Side-chain requirements of a minibinder for a glucose-specific IIA component

A protein surface that mixes hydrocarbon with charge poses a chemical problem: a partner must cover the nonpolar groups without stripping water from polar ones that it cannot then satisfy. The site studied here, on the glucose-specific PTS system IIA component of Lactobacillales, was such a surface, with methionines, phenylalanines and prolines lying among histidines and carboxylates. All structures and binding effects described here were computed, and none was measured.

Target sequence: MFSFLKKKKTVLHSPADGQLVPLTKVEDPVFSQGMMGPGIAVLPSSDDIYSPVEGTVTNVFPTKHAIGLKTKDDKDVLLHFGIDTVELKGEGFEVFVDVDDKVQTDTLLARMDRAYLKEHEKADTLMVLFPEEKEFPTVEEKTVKANDELFELD

Starting binder, a 63-residue design with two helices: MSEEEALRRLLSRIMASVEILREALEAGDLDDASGDARFVEFLLKIFRRRLAEYRREQRRRRQ

Predicted structure:
Amino acid sequence: MFSFLKKKKTVLHSPADGQLVPLTKVEDPVFSQGMMGPGIAVLPSSDDIYSPVEGTVTNVFPTKHAIGLKTKDDKDVLLHFGIDTVELKGEGFEVFVDVDDKVQTDTLLARMDRAYLKEHEKADTLMVLFPEEKEFPTVEEKTVKANDELFELD
Amino acid sequence: MSEEEALRRLLSRIMASVEILREALEAGDLDDASGDARFVEFLLKIFRRRLAEYRREQRRRRQ
């Protein structure tokens, strides 16, 4: 018996508690001018970072400043922790997943030690980026909790 | 900030990522080096796309 597999559409959830803001509010032109693709930013109020999408882990960078994901409908996602945090060389981050792990929107991916980032003068802004997408919903600022459903993406 | 400034900052991020790759390779951390190389490649892909777009915009303005 054959079945046709339908690609499950991506539903974007907040990765953390905090303030949802559009990428244009991020104080780094690489993100705010869409060089990394469209997406969202969250100004976090806690250290725990959950998966913003259902999918598979495609990259865990050795510097732990970002995690790559692939959604069920083949979207590439970059979850980026802070700004210029690659320079911390992994200090201040703990990652709980590996490449090829399946994740749900309630999967704890990482902890970002925001006190450590502040001590080292790094912004703790979280960004969920879709490098290959050309269109994205308008993002309105609001208070969010981890796992809050935000958008369904086409 | 201008598109040129954003390109310069992205280039700086690429350079920092290459340095991390070099350090991983020198330490013999080959799995780390492989992941670092993929990140550099990803950033370069973005840089090339955005540079091409910028070059097109500069040509359009001269017309």

Each candidate was made from the baseline, the best design up to that point, and compared with it. Mutations always refer to the binder.

(1) With E3L, the complex was predicted to form about as readily as before. Binder Glu3, early in the first helix, had only grazed target Gln33 and Met35, whereas leucine settled against Met35. This nonpolar contact apparently added little, and the baseline was unchanged.

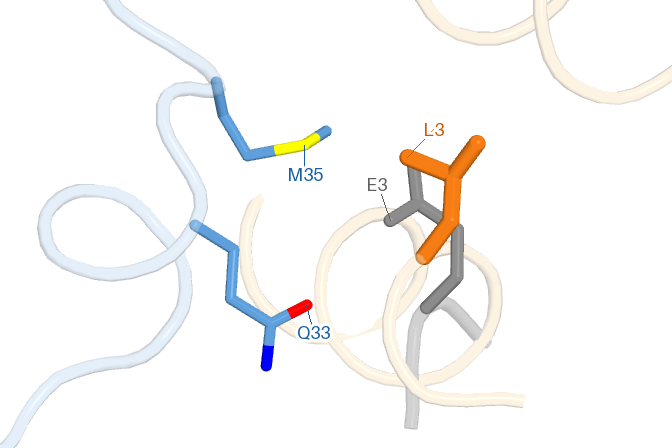
E3L beside target Gln33 and Met35, with the old side chain in gray, the new one in orange and target residues in blue. The close-ups each come from a single predicted structure, whose polar contacts are dashed; the text follows the consensus of the predictions, so the two can differ.

(2) Where R13W was made, predicted affinity slipped. Binder Arg13, in the first helix, had formed salt bridges with target Asp28 and Asp84 while resting against Phe31. The tryptophan variant could not be placed reliably and was discarded. A neutral indole presumably could not replace a positive charge between these carboxylates.

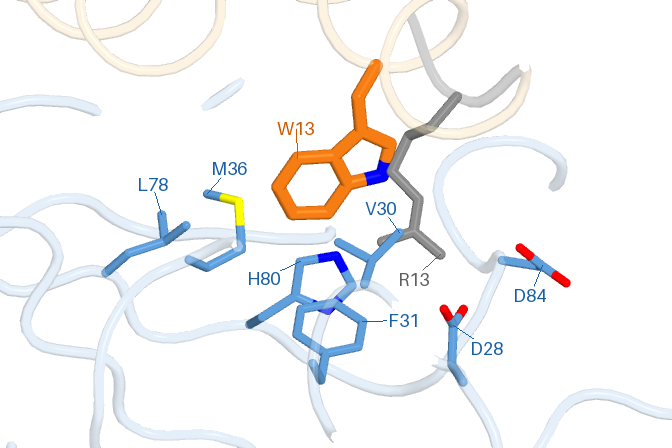
R13W among target residues including Asp28, Phe31 and Asp84.

(3) As for S17R with F39L, the binder was expected to bind worse. Binder Ser17 had brushed target Val86, and Phe39, in the second helix, had lain against target Phe61 and His65. No dependable pose emerged, and neither mutation was kept. Crowding by arginine or loss of the aromatic ring could have been responsible.

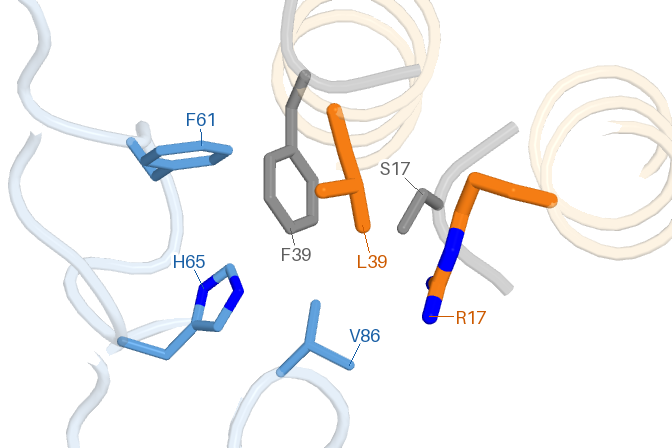
S17R and F39L with target Phe61, His65 and Val86.

(4) The pair A6V and F42Y was flagged for a predicted loss of affinity. Binder Ala6 had sat against target Pro29 and Met35, and Phe42 against target Met36, Leu78 and Pro131. Both mutations added bulk, and tyrosine brought a hydroxyl to nonpolar surroundings. The binding geometry became uncertain, the cause could not be assigned, and the pair was dropped.

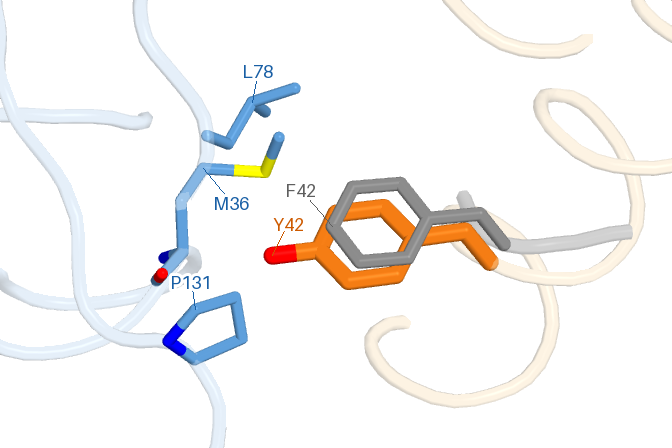
F42Y with target Met36, Leu78 and Pro131.

(5) When the binder underwent D32E, its modelled complex formed less readily. Binder Asp32, in the second helix, had rested on target Pro62. Glutamate preserved the charge and added just one methylene, yet gave no trustworthy pose. The contacts did not explain this result, and aspartate stayed.

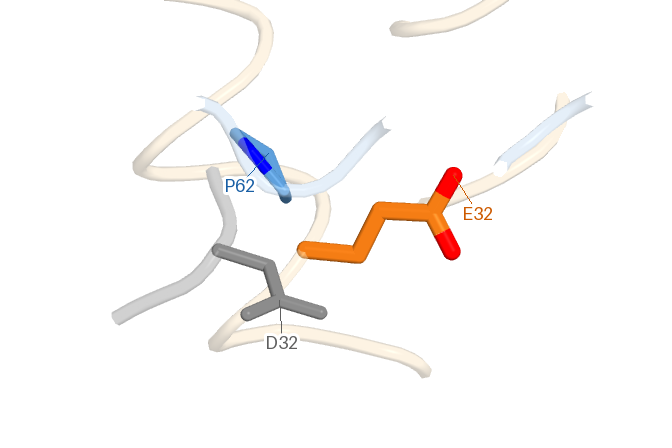
D32E beside target Pro62.

(6) Where A6V was made alone, computed affinity fell. The methyl group of binder Ala6 had fitted against target Pro29 and Met35, and with valine the binder's position was unresolved. A branched side chain may have been too large here or less comfortable in the helix. A6V was rejected, and since it was detrimental by itself, the effect of F42Y remained unknown.

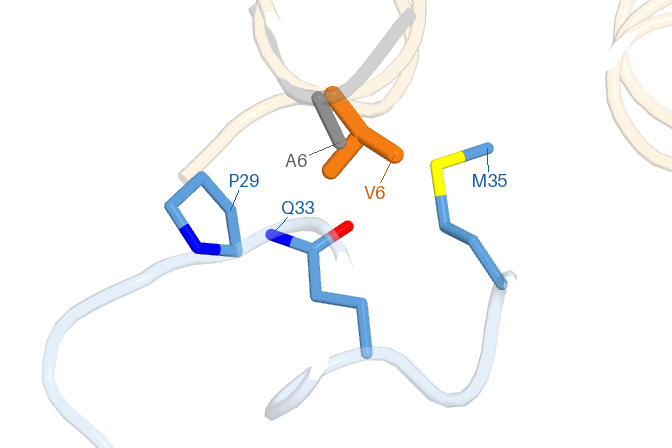
A6V, with the variant laid onto the earlier design's pose, near target Pro29, Gln33 and Met35.

(7) As for I20F, the binder ended up with weaker predicted binding. Binder Ile20, in the first helix, had nestled against target Thr63, Val86 and Lys89. Phenylalanine yielded no reliable arrangement and was not retained. Both residues are hydrophobic, which suggested that size and shape also mattered here.

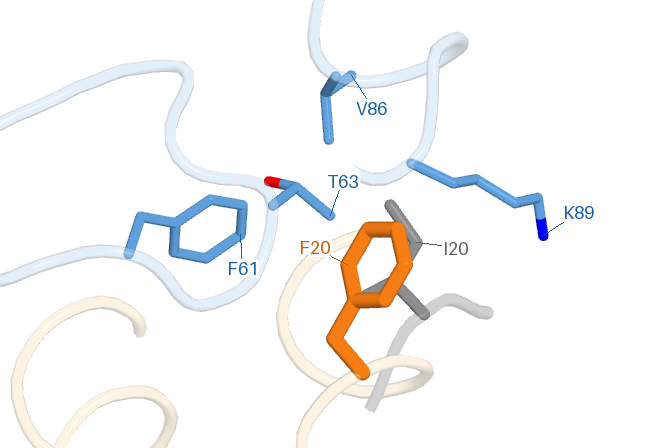
I20F with target Phe61, Thr63, Val86 and Lys89.

(8) D36Y with F39W registered as a predicted gain in affinity. Binder Asp36 had contacted target Pro62, and tyrosine reached Thr63 as well. Binder Trp39 kept the contacts of Phe39 with target Phe61 and His65 and extended to Leu78 and His80, plausibly because its larger ring covered more of that patch. Elsewhere, binder Ala6 gained target Gln33, while Met1, Leu7 and Asp32 lost interactions with the target. Neither mutation could be credited alone, and both entered the baseline.

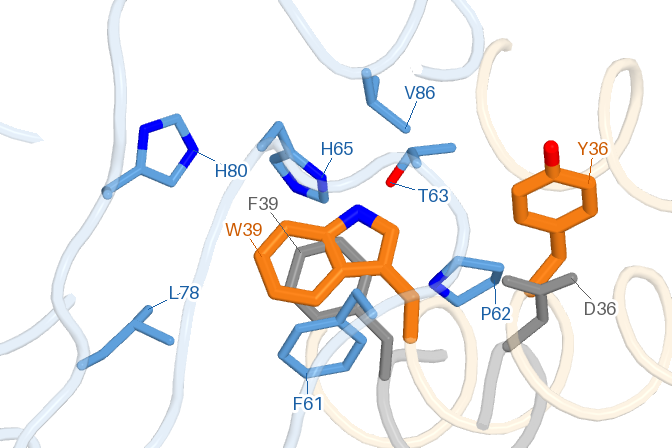
D36Y and F39W with target residues including Phe61, Pro62, Thr63, His65, Leu78 and His80.

(9) With R49Y, the complex was expected to form less readily. Binder Arg49, late in the second helix, had hydrogen-bonded to the backbone of target Pro131 and formed a salt bridge with Glu132. Tyrosine merely skimmed these residues and Lys134, and binder Ala6 parted from target Pro29 and Gln33. Losing the guanidinium group's polar bonds was the likely cost, and arginine was retained.

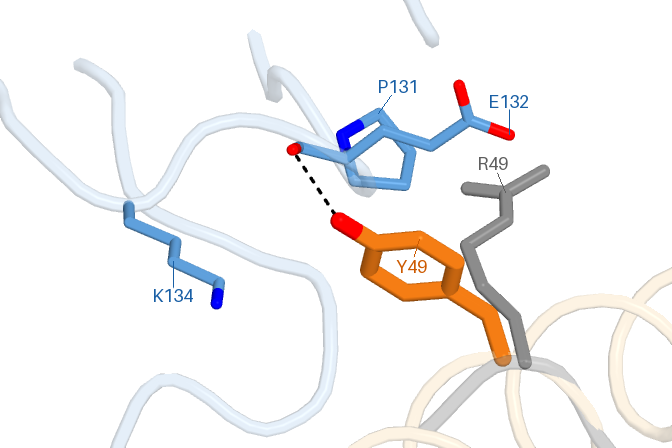
R49Y, with the old binder laid onto the new pose, near target Pro131, Glu132 and Lys134.

(10) Where I20K was made, predicted affinity dropped sharply. Binder Ile20 had been lying against target Val86 and Lys89, and the lysine variant had no credible pose. It probably exchanged a fitted hydrophobic group for a charge that repelled target Lys89. The candidate was discarded.

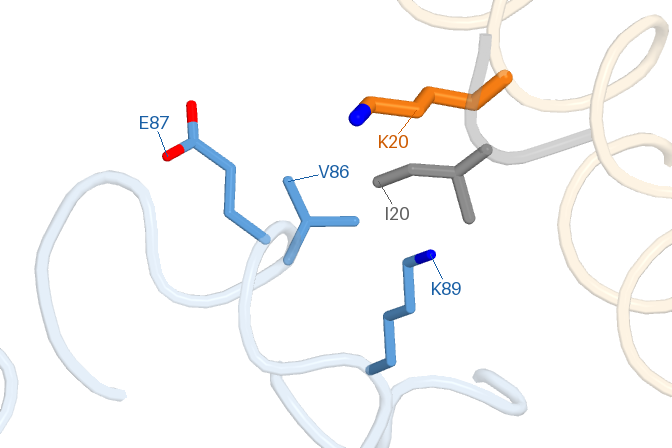
I20K with target Val86, Glu87 and Lys89.

(11) As for Y36N, the binder was predicted to bind far better. Binder Tyr36 had pressed against target Pro62 and Thr63, which asparagine touched only lightly. Binder Asp32 regained target Pro62 and Lys45 formed a salt bridge with target Glu132, although Ala6 lost target Gln33 and Arg9 lost its bridge to target Asp84. The smaller side chain may have let the second helix seat more comfortably. This candidate became the baseline.

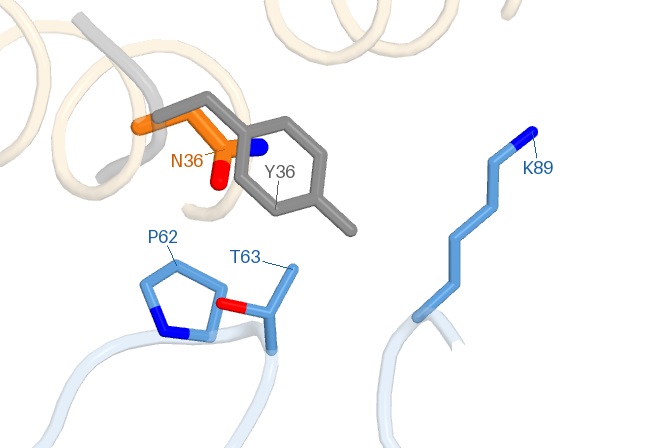
Y36N with target Pro62, Thr63 and Lys89.

(12) D32K with R49Y was flagged for a large predicted loss of affinity. The first mutation reversed the charge beside target Pro62, and the second removed the group bonding to target Pro131 and Glu132. No convincing complex was obtained, and both were dropped. R49Y had already been unfavorable on an earlier baseline, so the share due to D32K was unclear.

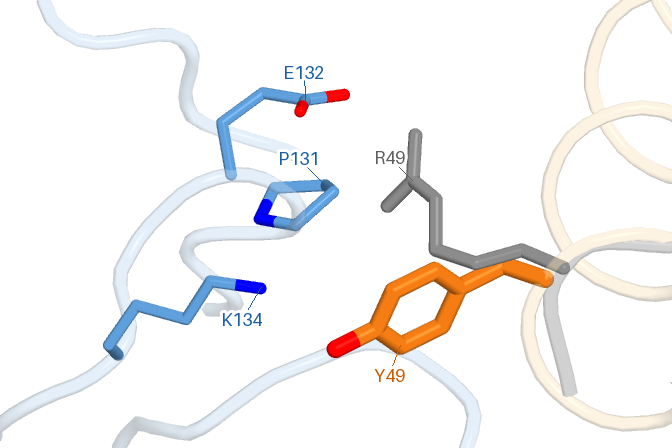
R49Y, with the variant laid onto the earlier design's pose, near target Pro131, Glu132 and Lys134.

(13) When the binder underwent D32E and R49N, the computed complex formed less readily. Binder Glu32 still met target Pro62, but Asn49, presumably too short to reach target Pro131 and Glu132, made no lasting contact. Binder Met1 and Ile46 gained nonpolar contacts, while Ala6 and Arg50 lost interactions with target Met35. Either mutation could have contributed, and the baseline stood.

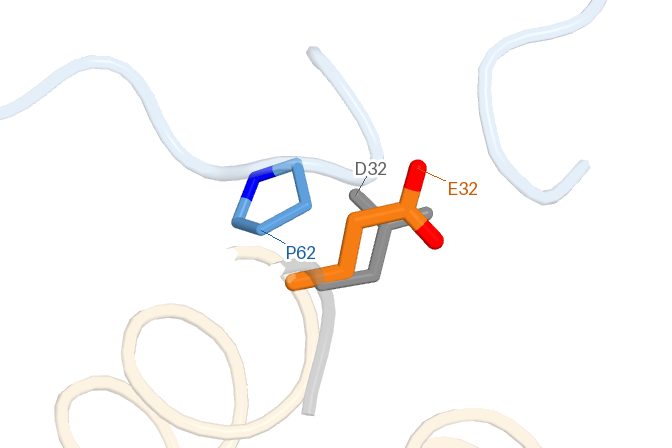
D32E next to target Pro62.

(14) Where R9P and R13A were made together, modelled affinity fell steeply. Binder Arg9 had bridged to target Asp28 and lain against Val30, and Arg13 had bridged to Asp28 and Asp84. Proline contacted target Pro29 and alanine scarcely reached Val30, leaving those carboxylates without their arginine partners. Binder Ala6 and Ile20 also lost contacts, though Ile46 gained one. Proline may additionally have distorted the first helix. Neither mutation was kept.

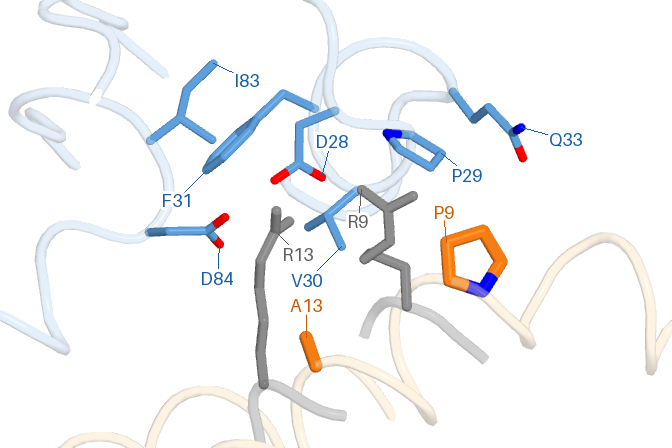
R9P and R13A with target residues including Asp28, Pro29, Val30 and Asp84.

(15) As for R9T with N36F, the binder was expected to bind worse. Binder Thr9 touched target Pro29 and Val30 but gave up the salt bridge to Asp28. Binder Phe36 leaned on target Pro62 and Thr63, while Asp32, Trp39 and Phe42 lost target Pro62, His80 and Pro131, respectively. Although binder Met1 and Ala6 gained contacts, the pair was rejected. The pattern was consistent with a ring at position 36 displacing the second helix, but R9T could also have contributed.

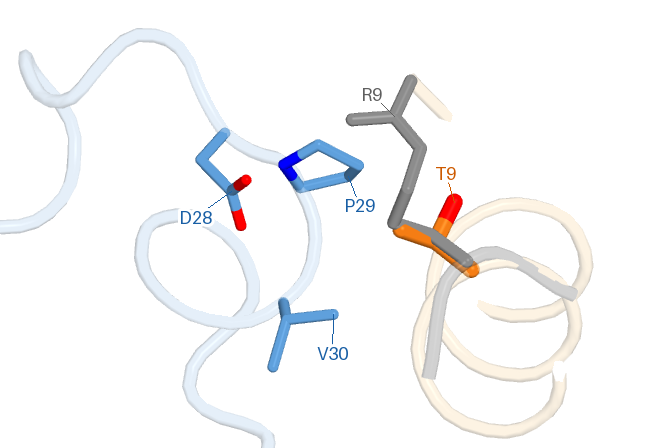
R9T with target Asp28, Pro29 and Val30.

(16) R50N registered as a predicted gain in affinity. Binder Arg50 had hydrogen-bonded to the backbone of target Gly34 and Met35 and rested against Met35. Asparagine kept both interactions with Met35 and relinquished Gly34. Binder Met1 gained target Pro29, and Ile46 took over from Leu43 against target Met36. A short amide perhaps supplied the backbone bond with less flexibility to lose on binding. R50N joined the baseline.

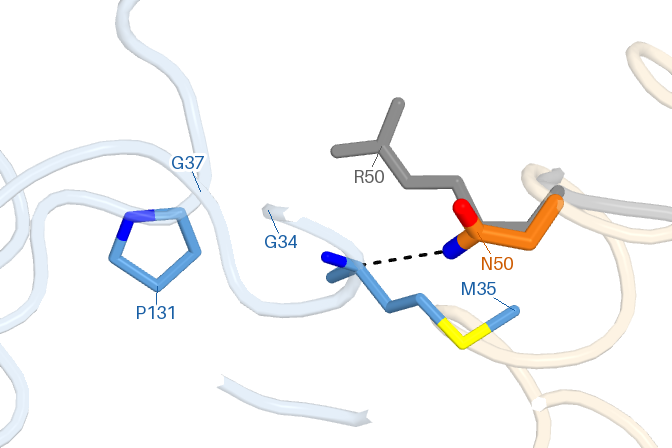
R50N with target Gly34, Met35, Gly37 and Pro131.

(17) With R9I and A16T, the complex was predicted to form more readily. Binder Ile9 kept the contacts of Arg9 with target Pro29 and Val30 but not its salt bridge to Asp28. Binder Thr16 lightly touched target Val86 and Glu87, where alanine had made no consistent contact. Isoleucine plausibly suited the nonpolar pair while Arg13 still served the carboxylates, although the two mutations were not separated. Both were carried forward.

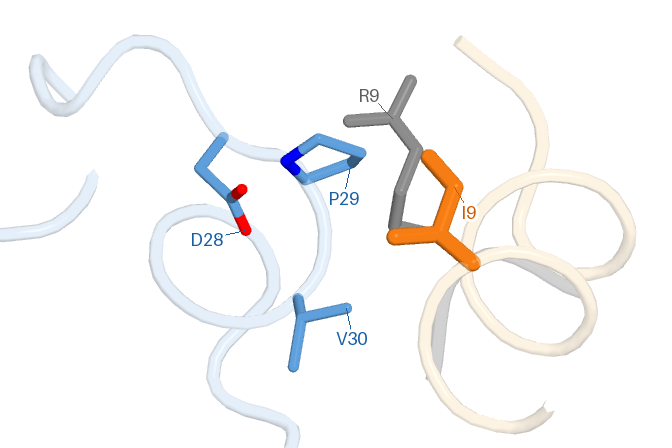
R9I with target Asp28, Pro29 and Val30.

Candidate 17 was the best design overall. It differed from the start by R9I, A16T, D36N, F39W and R50N, had a confidently modelled interface, and was predicted to bind far better.

Final sequence: MSEEEALRILLSRIMTSVEILREALEAGDLDDASGNARWVEFLLKIFRRNLAEYRREQRRRRQ

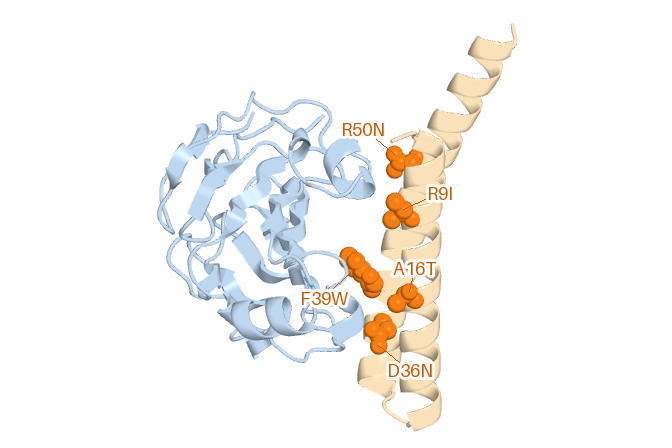
The whole final complex, with the target in pale blue, the binder in pale orange and the side chains that differ from the start as orange spheres.

Along the binder's first helix, the predictions favored a small Ala6 against target Pro29 and Met35, an aliphatic Ile20 against target Val86 and Lys89, and a positively charged Arg13 between target Asp28 and Asp84. The salt bridge from binder position 9 appeared dispensable, since isoleucine over target Pro29 and Val30 was favored in combination with Thr16.

Along the second helix, the preferred design placed Trp39 across target Phe61, His65, Leu78 and His80, and Phe42 against target Met36, Leu78 and Pro131. Around this aromatic center, the predictions favored short polar residues, Asp32 and Asn36, beside target Pro62, along with Arg49 reaching the backbone of target Pro131 and Asn50 bonding to that of target Met35. Binder Glu23, Arg38 and Lys45 paired with target Lys89, Asn59 and Glu132, respectively, though they were never varied.

The predictions argued against valine at binder position 6, phenylalanine or lysine at 20, glutamate at 32, a bulky ring at 36, and replacement of Arg13 or Arg49 with an aromatic residue. Overall, they favored nonpolar side chains sized to each patch, with polar partners retained for the target's carboxylates and exposed backbone.